Designing a minibinder against a Luteimonas DUF1311 protein

The target was a DUF1311 domain-containing protein from Luteimonas, or possibly one domain of it. Its binding site was a mostly helical surface on which small hydrophobic side chains lay among histidines and other polar or charged residues.

Target sequence: MTKWMLVALSLSCTTLSARAEDSLYSQRHISCMDNSGGATVEMHKCIVDEHSRQDIRLNDAYRILIGNLTGNRKKELLAAQRLWIRYRDANCKVYAYPDGGTAPAVHTASCGLEMTAQRAKELENLFIP

Starting minibinder, 71 residues: GFTKKELEKINEAIFSVYAPLTMENLALQREIYQSDDDDLEELKKKFNEVSEIIEILFPILKYLVSQINAQ

Predicted starting complex, target first:
């Protein structure tokens, strides 16, 4: 009977780990979206406000990385970031379809927010020794 | 007064102007953050001009939604 209790504890640890990794956005964003009531204009404002915060996060991570790199590594990061900006902008244009209503604008804004937050996290992790 | 359907069309029309302006300001904020000193004053001026329009349009959109929901 006691042998099987150790298996249950390991499953619990796995679930805690998954929850910790899912938080991409600030608590302010999560609360803002929860309070929106599904209204398009309210959700759009939540998304734009969080995107502004994630842009600062991204730029701060980029400045730290570029300042600690030299020579070809610095040129490689600069080139990668320029390509990523173009990719994000092109990718998020797909969400502008279909035309009409307010929902496509929310989808386009959500695309921009998610890609920016993921890139910020990616750049923050690049400098881990 | 306006019908629910008319209010919805007005709301969509105003939102179609509002949403691109918010995206423009995100792009301007990024340019300001990355700018050297030569461009900075002009970028800030444009950001403030766009922000003023956004600040006018958002309460109008909230009012329209409240009127639509009251119908």
């Amino acid at each position: 009977m006691t042998k099987w209790m150790l298996v249950a504890l390991s499953l619990s640890c796995t679930t805690l780990s998954a929850r910790a990794e899912d938080s991409l956005y600030s608590q302010r964003h999560i609360s803002c979206m929860d309070n929106s009531g599904g209204a398009t204009v309210e959700m759009h404002k939540c998304i734009v406000d969080e995107h502004s915060r994630q842009d600062i996060r991204l730029n701060d991570a980029y400045r730290i990385l570029i300042g600690n790199l030299t020579g070809n590594r610095k040129k490689e990061l600069l080139a990668a970031q320029r390509l990523w900006i173009r990719y994000r902008d092109a990718n998020c244009k797909v969400y502008a379809y279909p035309d009409g209503g307010t929902a496509p604008a929310v989808h386009t804004a959500s695309c921009g927010l998610e890609m920016t937050a993921q890139r910020a996290k990616e750049l923050e992790n690049l400098f881990i020794p | 007064g306006f019908t629910k359907k008319e209010l919805e069309k007005i709301n969509e029309a105003i939102f179609s102007v509002y949403a691109p302006l918010t995206m423009e300001n995100l792009a301007l904020q990024r340019e300001i953050y990355q700018s050297d000193d030569d461009d900075l004053e002009e970028l800030k001026k444009k950001f403030n001009e766009v922000s003023e329009i956004i600040e006018i349009l958002f309460p109008i959109l909230k009012y329209l939604v409240s009127q639509i929901n009251a119908q």

All structures and binding outcomes here came from computation, and none was measured in an experiment.

In the starting model, the binder's first helix ran along the site, with F15 near target V41 and H44, L26 near target V48, and Y33 near target N59. The second helix brought F58 and L61 against target V41. Each variant carried one substitution and was compared with the working design, the best one up to that point.

The first variant, L26->E, was predicted to bind much more weakly. The binder's leucine had rested against target V48, H51 and S52, and with glutamate there the binder could not be placed reliably. The likely cost was that of taking a charged group out of water, though no dependable structure showed it. Leucine stayed.

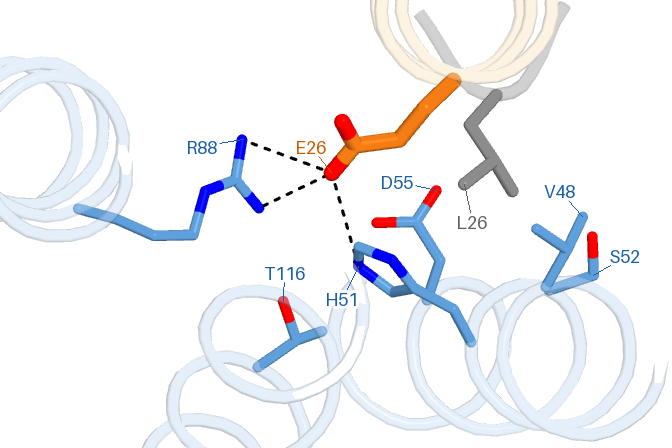
L26->E near target V48, H51, S52, D55 and R88, with the old side chain in gray, the new one in orange and target residues in blue. Each close-up shows one of several predicted models, with close polar atoms joined by dashes; the text goes by what most predictions agree on, which may be fewer bonds.

E12->K, early in the first helix, left predicted binding about the same. Glutamate had lain against G101 in a target loop, whereas lysine only grazed the neighbouring G100. Charge seemed to matter little at this edge of the site, and the substitution was not kept.

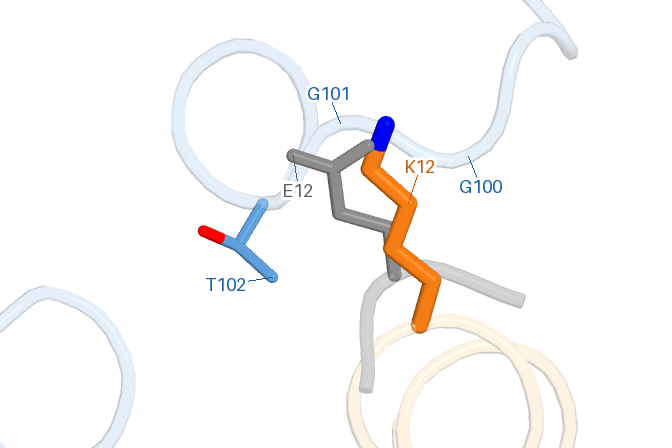
E12->K beside target G100, G101 and T102.

On the second helix, F58->Y came out ahead in the prediction. Tyrosine preserved the phenylalanine's contacts with target V41 and K45, and it also leaned on target E42 and hydrogen-bonded to it. The hydroxyl probably helped by finding a polar partner without disturbing the ring's fit. Elsewhere, binder T22 exchanged its packing against target H44 for a hydrogen bond. This variant became the working design.

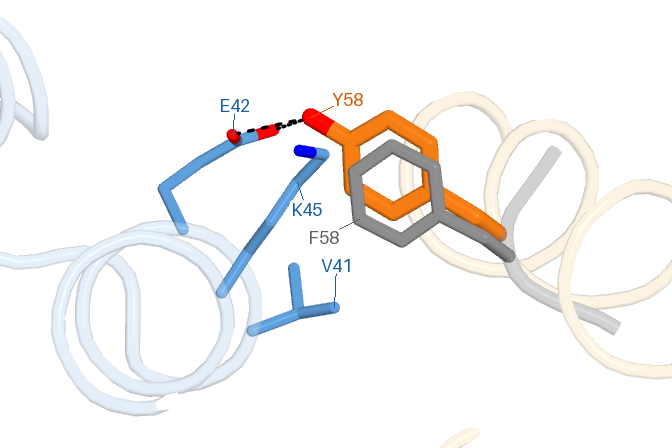
F58->Y with target V41, E42 and K45.

Y58->D sharply reduced predicted binding. Aspartate formed a salt bridge with target K45 but gave up the ring's packing against V41, E42 and K45 and the hydrogen bond to E42. Binder Q34 also lost its hydrogen bond to target N59. An ion pair apparently could not replace the surface covered by an aromatic ring, so tyrosine was retained.

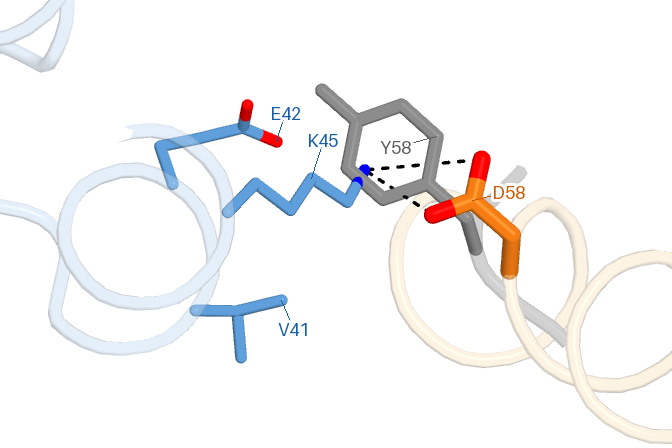
Y58->D with target V41, E42 and K45.

Y33->T, at the far end of the first helix, was predicted to be neutral. In the working design the tyrosine lay across target I56 and N59, while the shorter threonine scarcely reached N59. Binder M23 gained contact with target A109, and the bond from binder Q34 to target N59 disappeared. This ring looked dispensable, but removing it brought no advantage, and the variant was set aside.

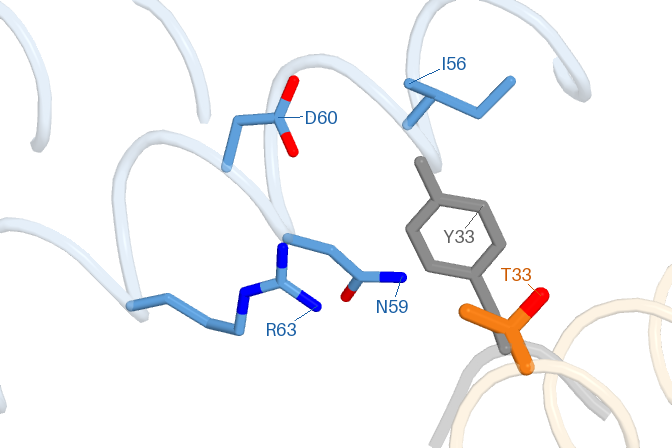
Y33->T near target I56, N59, D60 and R63.

Next door, Q34->T also made no appreciable difference to predicted binding. Glutamine's hydrogen bond to target N59 gave way to a glancing contact. Hydrogen bonds at the rim of an interface often add little because water can satisfy the same groups, which may have been the case here. Glutamine remained.

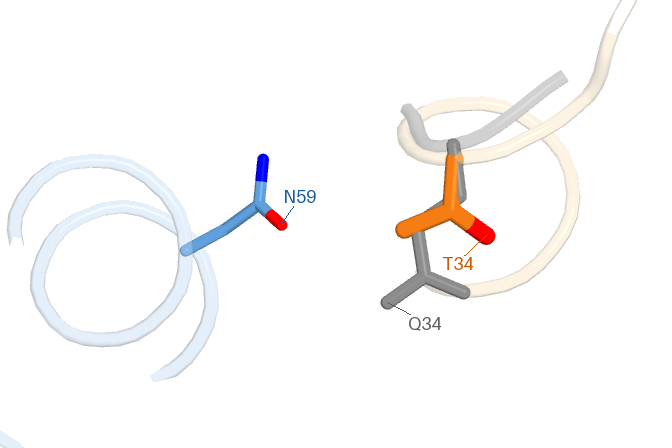
Q34->T beside target N59.

L26->K fell far behind in the prediction. Leucine had been nestled against target H51 and S52 in the working design, and the lysine variant yielded no trustworthy arrangement of the complex. Since glutamate had fared similarly, the problem was probably the loss of a fitted hydrophobic side chain, whichever charge replaced it. The variant was dropped.

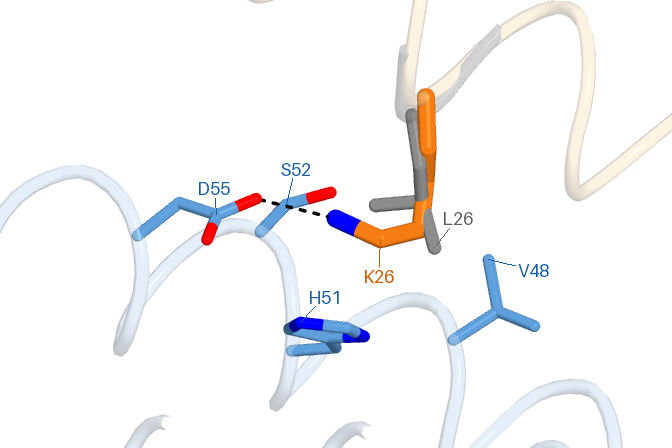
L26->K among target V48, H51, S52 and D55.

With Y33->M, the binder was predicted to bind more tightly. Methionine kept the tyrosine's contacts with target I56 and N59, reached D55 as well, and showed a backbone hydrogen bond with target R63. Binder M23 again met target A109 and binder Q34 again let go of N59, but both shifts had also accompanied the neutral threonine. The gain therefore more likely came from a flexible, nonpolar chain following the target helix better than a rigid ring or a short branch. M33 was carried forward with Y58.

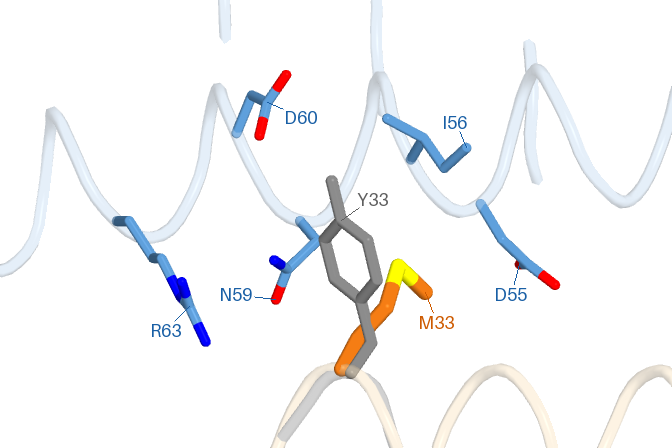
Y33->M with target D55, I56, N59, D60 and R63.

T22->G, in the middle of the first helix, improved predicted binding. Threonine had hydrogen-bonded to target H44 and pressed against V48, whereas glycine hardly touched V48. However, binder Y18 now settled against target V41, and binder A19 against target H44. Glycine usually costs a helix some stability, but removing the side chain may have let this stretch sit closer to the target. G22 joined the working design.

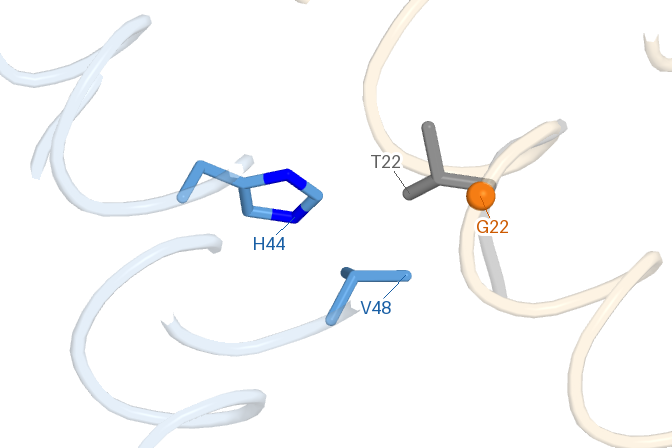
T22->G opposite target H44 and V48.

One turn earlier, A19->K was predicted to be strongly deleterious. Alanine's methyl group had been lying against target H44, and the lysine variant could not be positioned with confidence. A long, charged side chain plausibly had no room there, and alanine was kept.

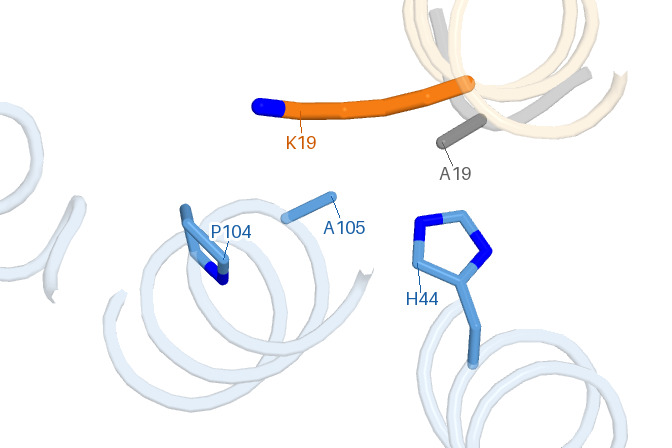
A19->K, laid onto the earlier design's pose, near target H44, P104 and A105.

L26->E was then tried on the updated working design, and predicted binding was again greatly reduced. Leucine had been touching target V48, H51 and S52, and glutamate once more left the binding geometry uncertain. The substitutions adopted elsewhere had not made this charge tolerable, so it was discarded.

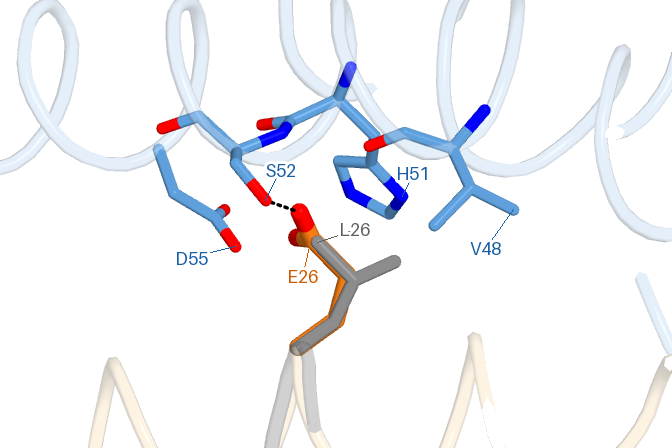
L26->E with target V48, H51, S52 and D55.

The A19->V variant was predicted to bind far more weakly. Valine maintained the contact with target H44 and added one with A105, but binder Y18 came away from target V41. Taken with the lysine result, this suggested a size limit, with even a modest branch propping the surfaces apart. Valine's poorer fit to helical geometry may have contributed. Position 19 remained alanine.

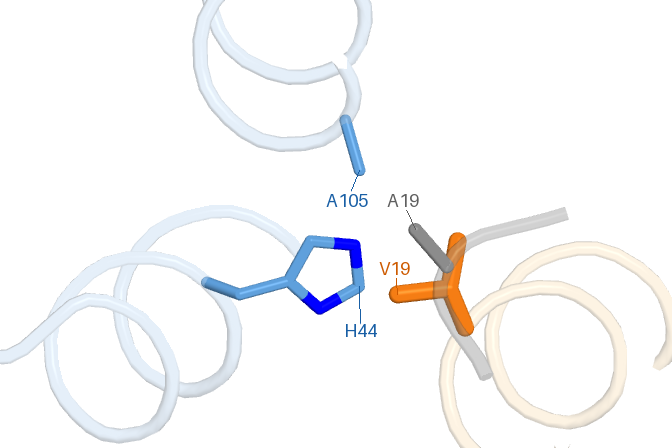
A19->V beside target H44 and A105.

I14->F came out about level in the prediction. Neither side chain at this first-helix position made a lasting contact with the target, so the larger ring presumably had nothing to engage. It was not adopted.

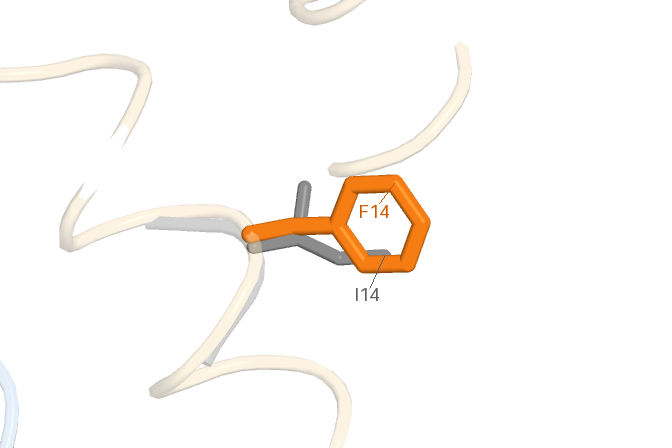
I14->F, with no target residue close enough to be drawn.

On the second helix, L61->I reduced predicted binding. Both leucine and isoleucine sat against target V41, so the contacts did not explain the difference. Branching closer to the backbone might have altered the local fit. The working design kept leucine.

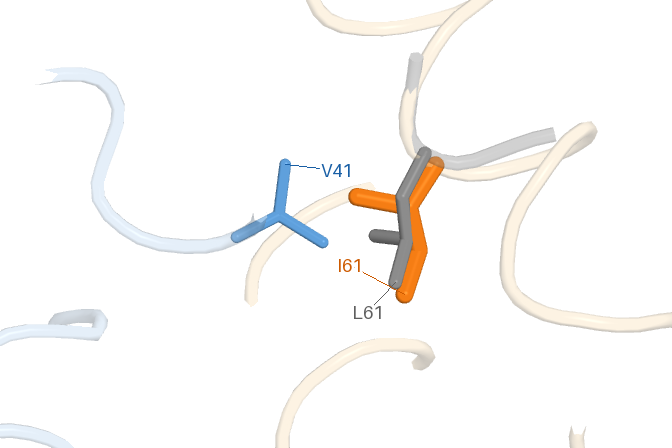
L61->I next to target V41.

Predicted binding was essentially unchanged by Q67->K, near the end of the second helix. Neither glutamine nor lysine engaged the target consistently, and the added charge was not carried forward.

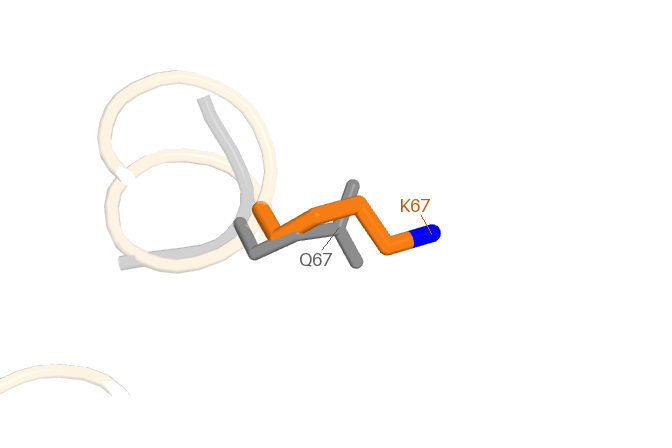
Q67->K, with no target residue near enough to show.

G22->P came out far behind in the prediction. Where glycine had only brushed target V48, proline pressed against both H44 and V48. Binder A19 gained a backbone hydrogen bond with target H44, and binder M23 met target H51. In exchange, binder Y18 left target V41, binder L26 left target V48, and binder Q29 lost its hydrogen bond to the backbone of target S52. Proline lacks the amide hydrogen a helix needs and also refilled the space glycine had opened, so it probably distorted the helix or shifted its seating. Glycine stayed.

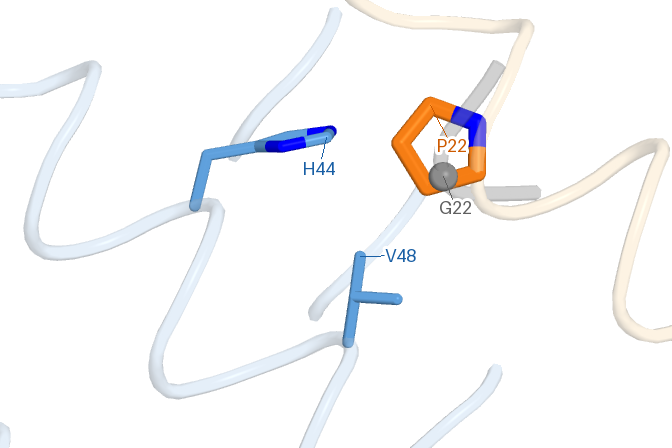
G22->P opposite target H44 and V48.

P59->S, in the second helix, was predicted to be neutral. Although it adjoined binder Y58, this position had no persistent target contact as either proline or serine. The working design was left as it was.

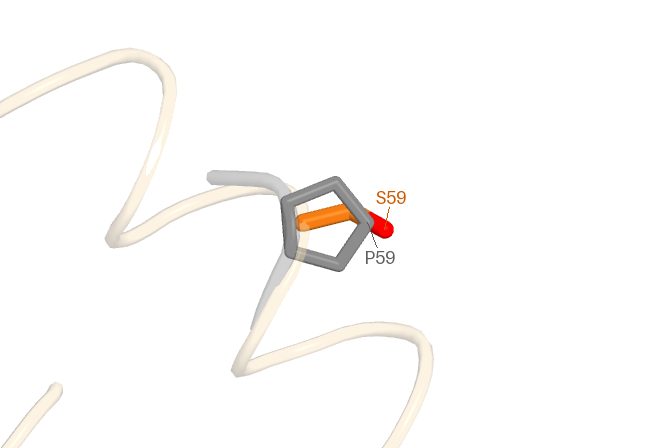
P59->S, with no target residue within drawing range.

L61->P caused a large drop in predicted binding. Proline still touched target V41, as leucine had, and the model even added contact between binder F15 and target T40 and a salt bridge between binder K62 and target E42. Those contacts did not account for the loss. Together with the isoleucine result, it suggested that leucine's shape and ease in a helix both mattered. The variant was rejected.

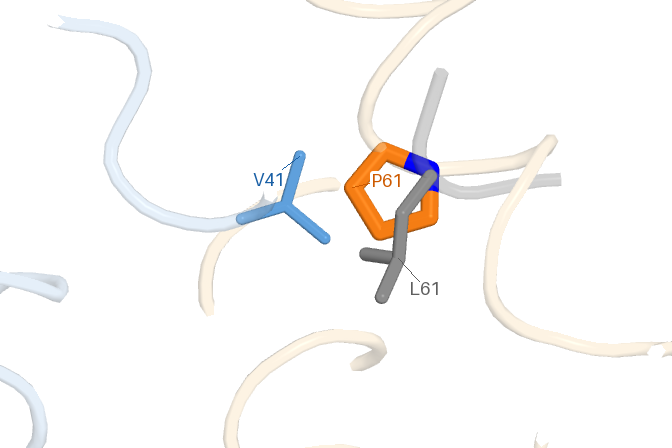
L61->P next to target V41.

The best design overall combined F58->Y, Y33->M and T22->G. It was predicted to bind much more tightly than the starting design, and its interface was modelled with confidence.

Final sequence: GFTKKELEKINEAIFSVYAPLGMENLALQREIMQSDDDDLEELKKKFNEVSEIIEILYPILKYLVSQINAQ

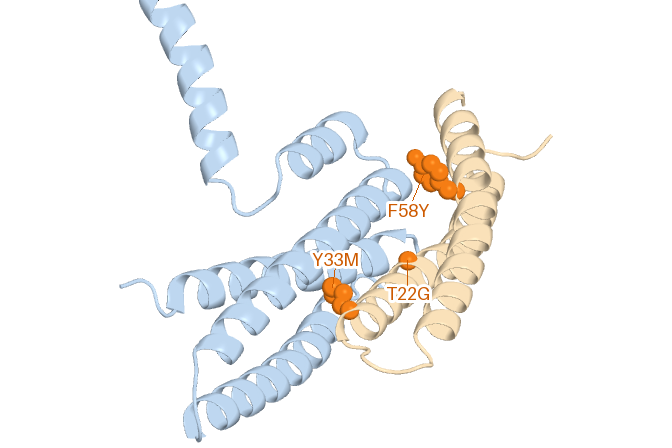
The final complex, with the target in pale blue, the binder in pale orange and the positions changed by T22->G, Y33->M and F58->Y as orange spheres.

For this target, the predictions favored a closely seated helix with a largely hydrophobic face. At its centre they favored binder L26 against target V48, H51 and S52, with very small residues at binder positions 19 and 22 facing target H44 and V48. Toward one end, a flexible methionine at binder position 33 suited target D55, I56 and N59. On the second helix, the preferred residues were tyrosine at 58, covering target V41 and K45 while bonding to E42, and leucine at 61 against V41. The final model also placed binder F15 against target V41, H44, T102 and A105, and paired binder Y18, M23, Q29 and R30 with target V41, A109, S52 and D55 respectively, although no variant tested those positions.

The substitutions tried at binder positions 12, 14, 34, 59 and 67 made little predicted difference. What the predictions disfavored was a charge of either sign at 26, added bulk at 19, aspartate in place of the ring at 58, isoleucine at 61, and proline at 22 or 61, even when such changes brought new contacts.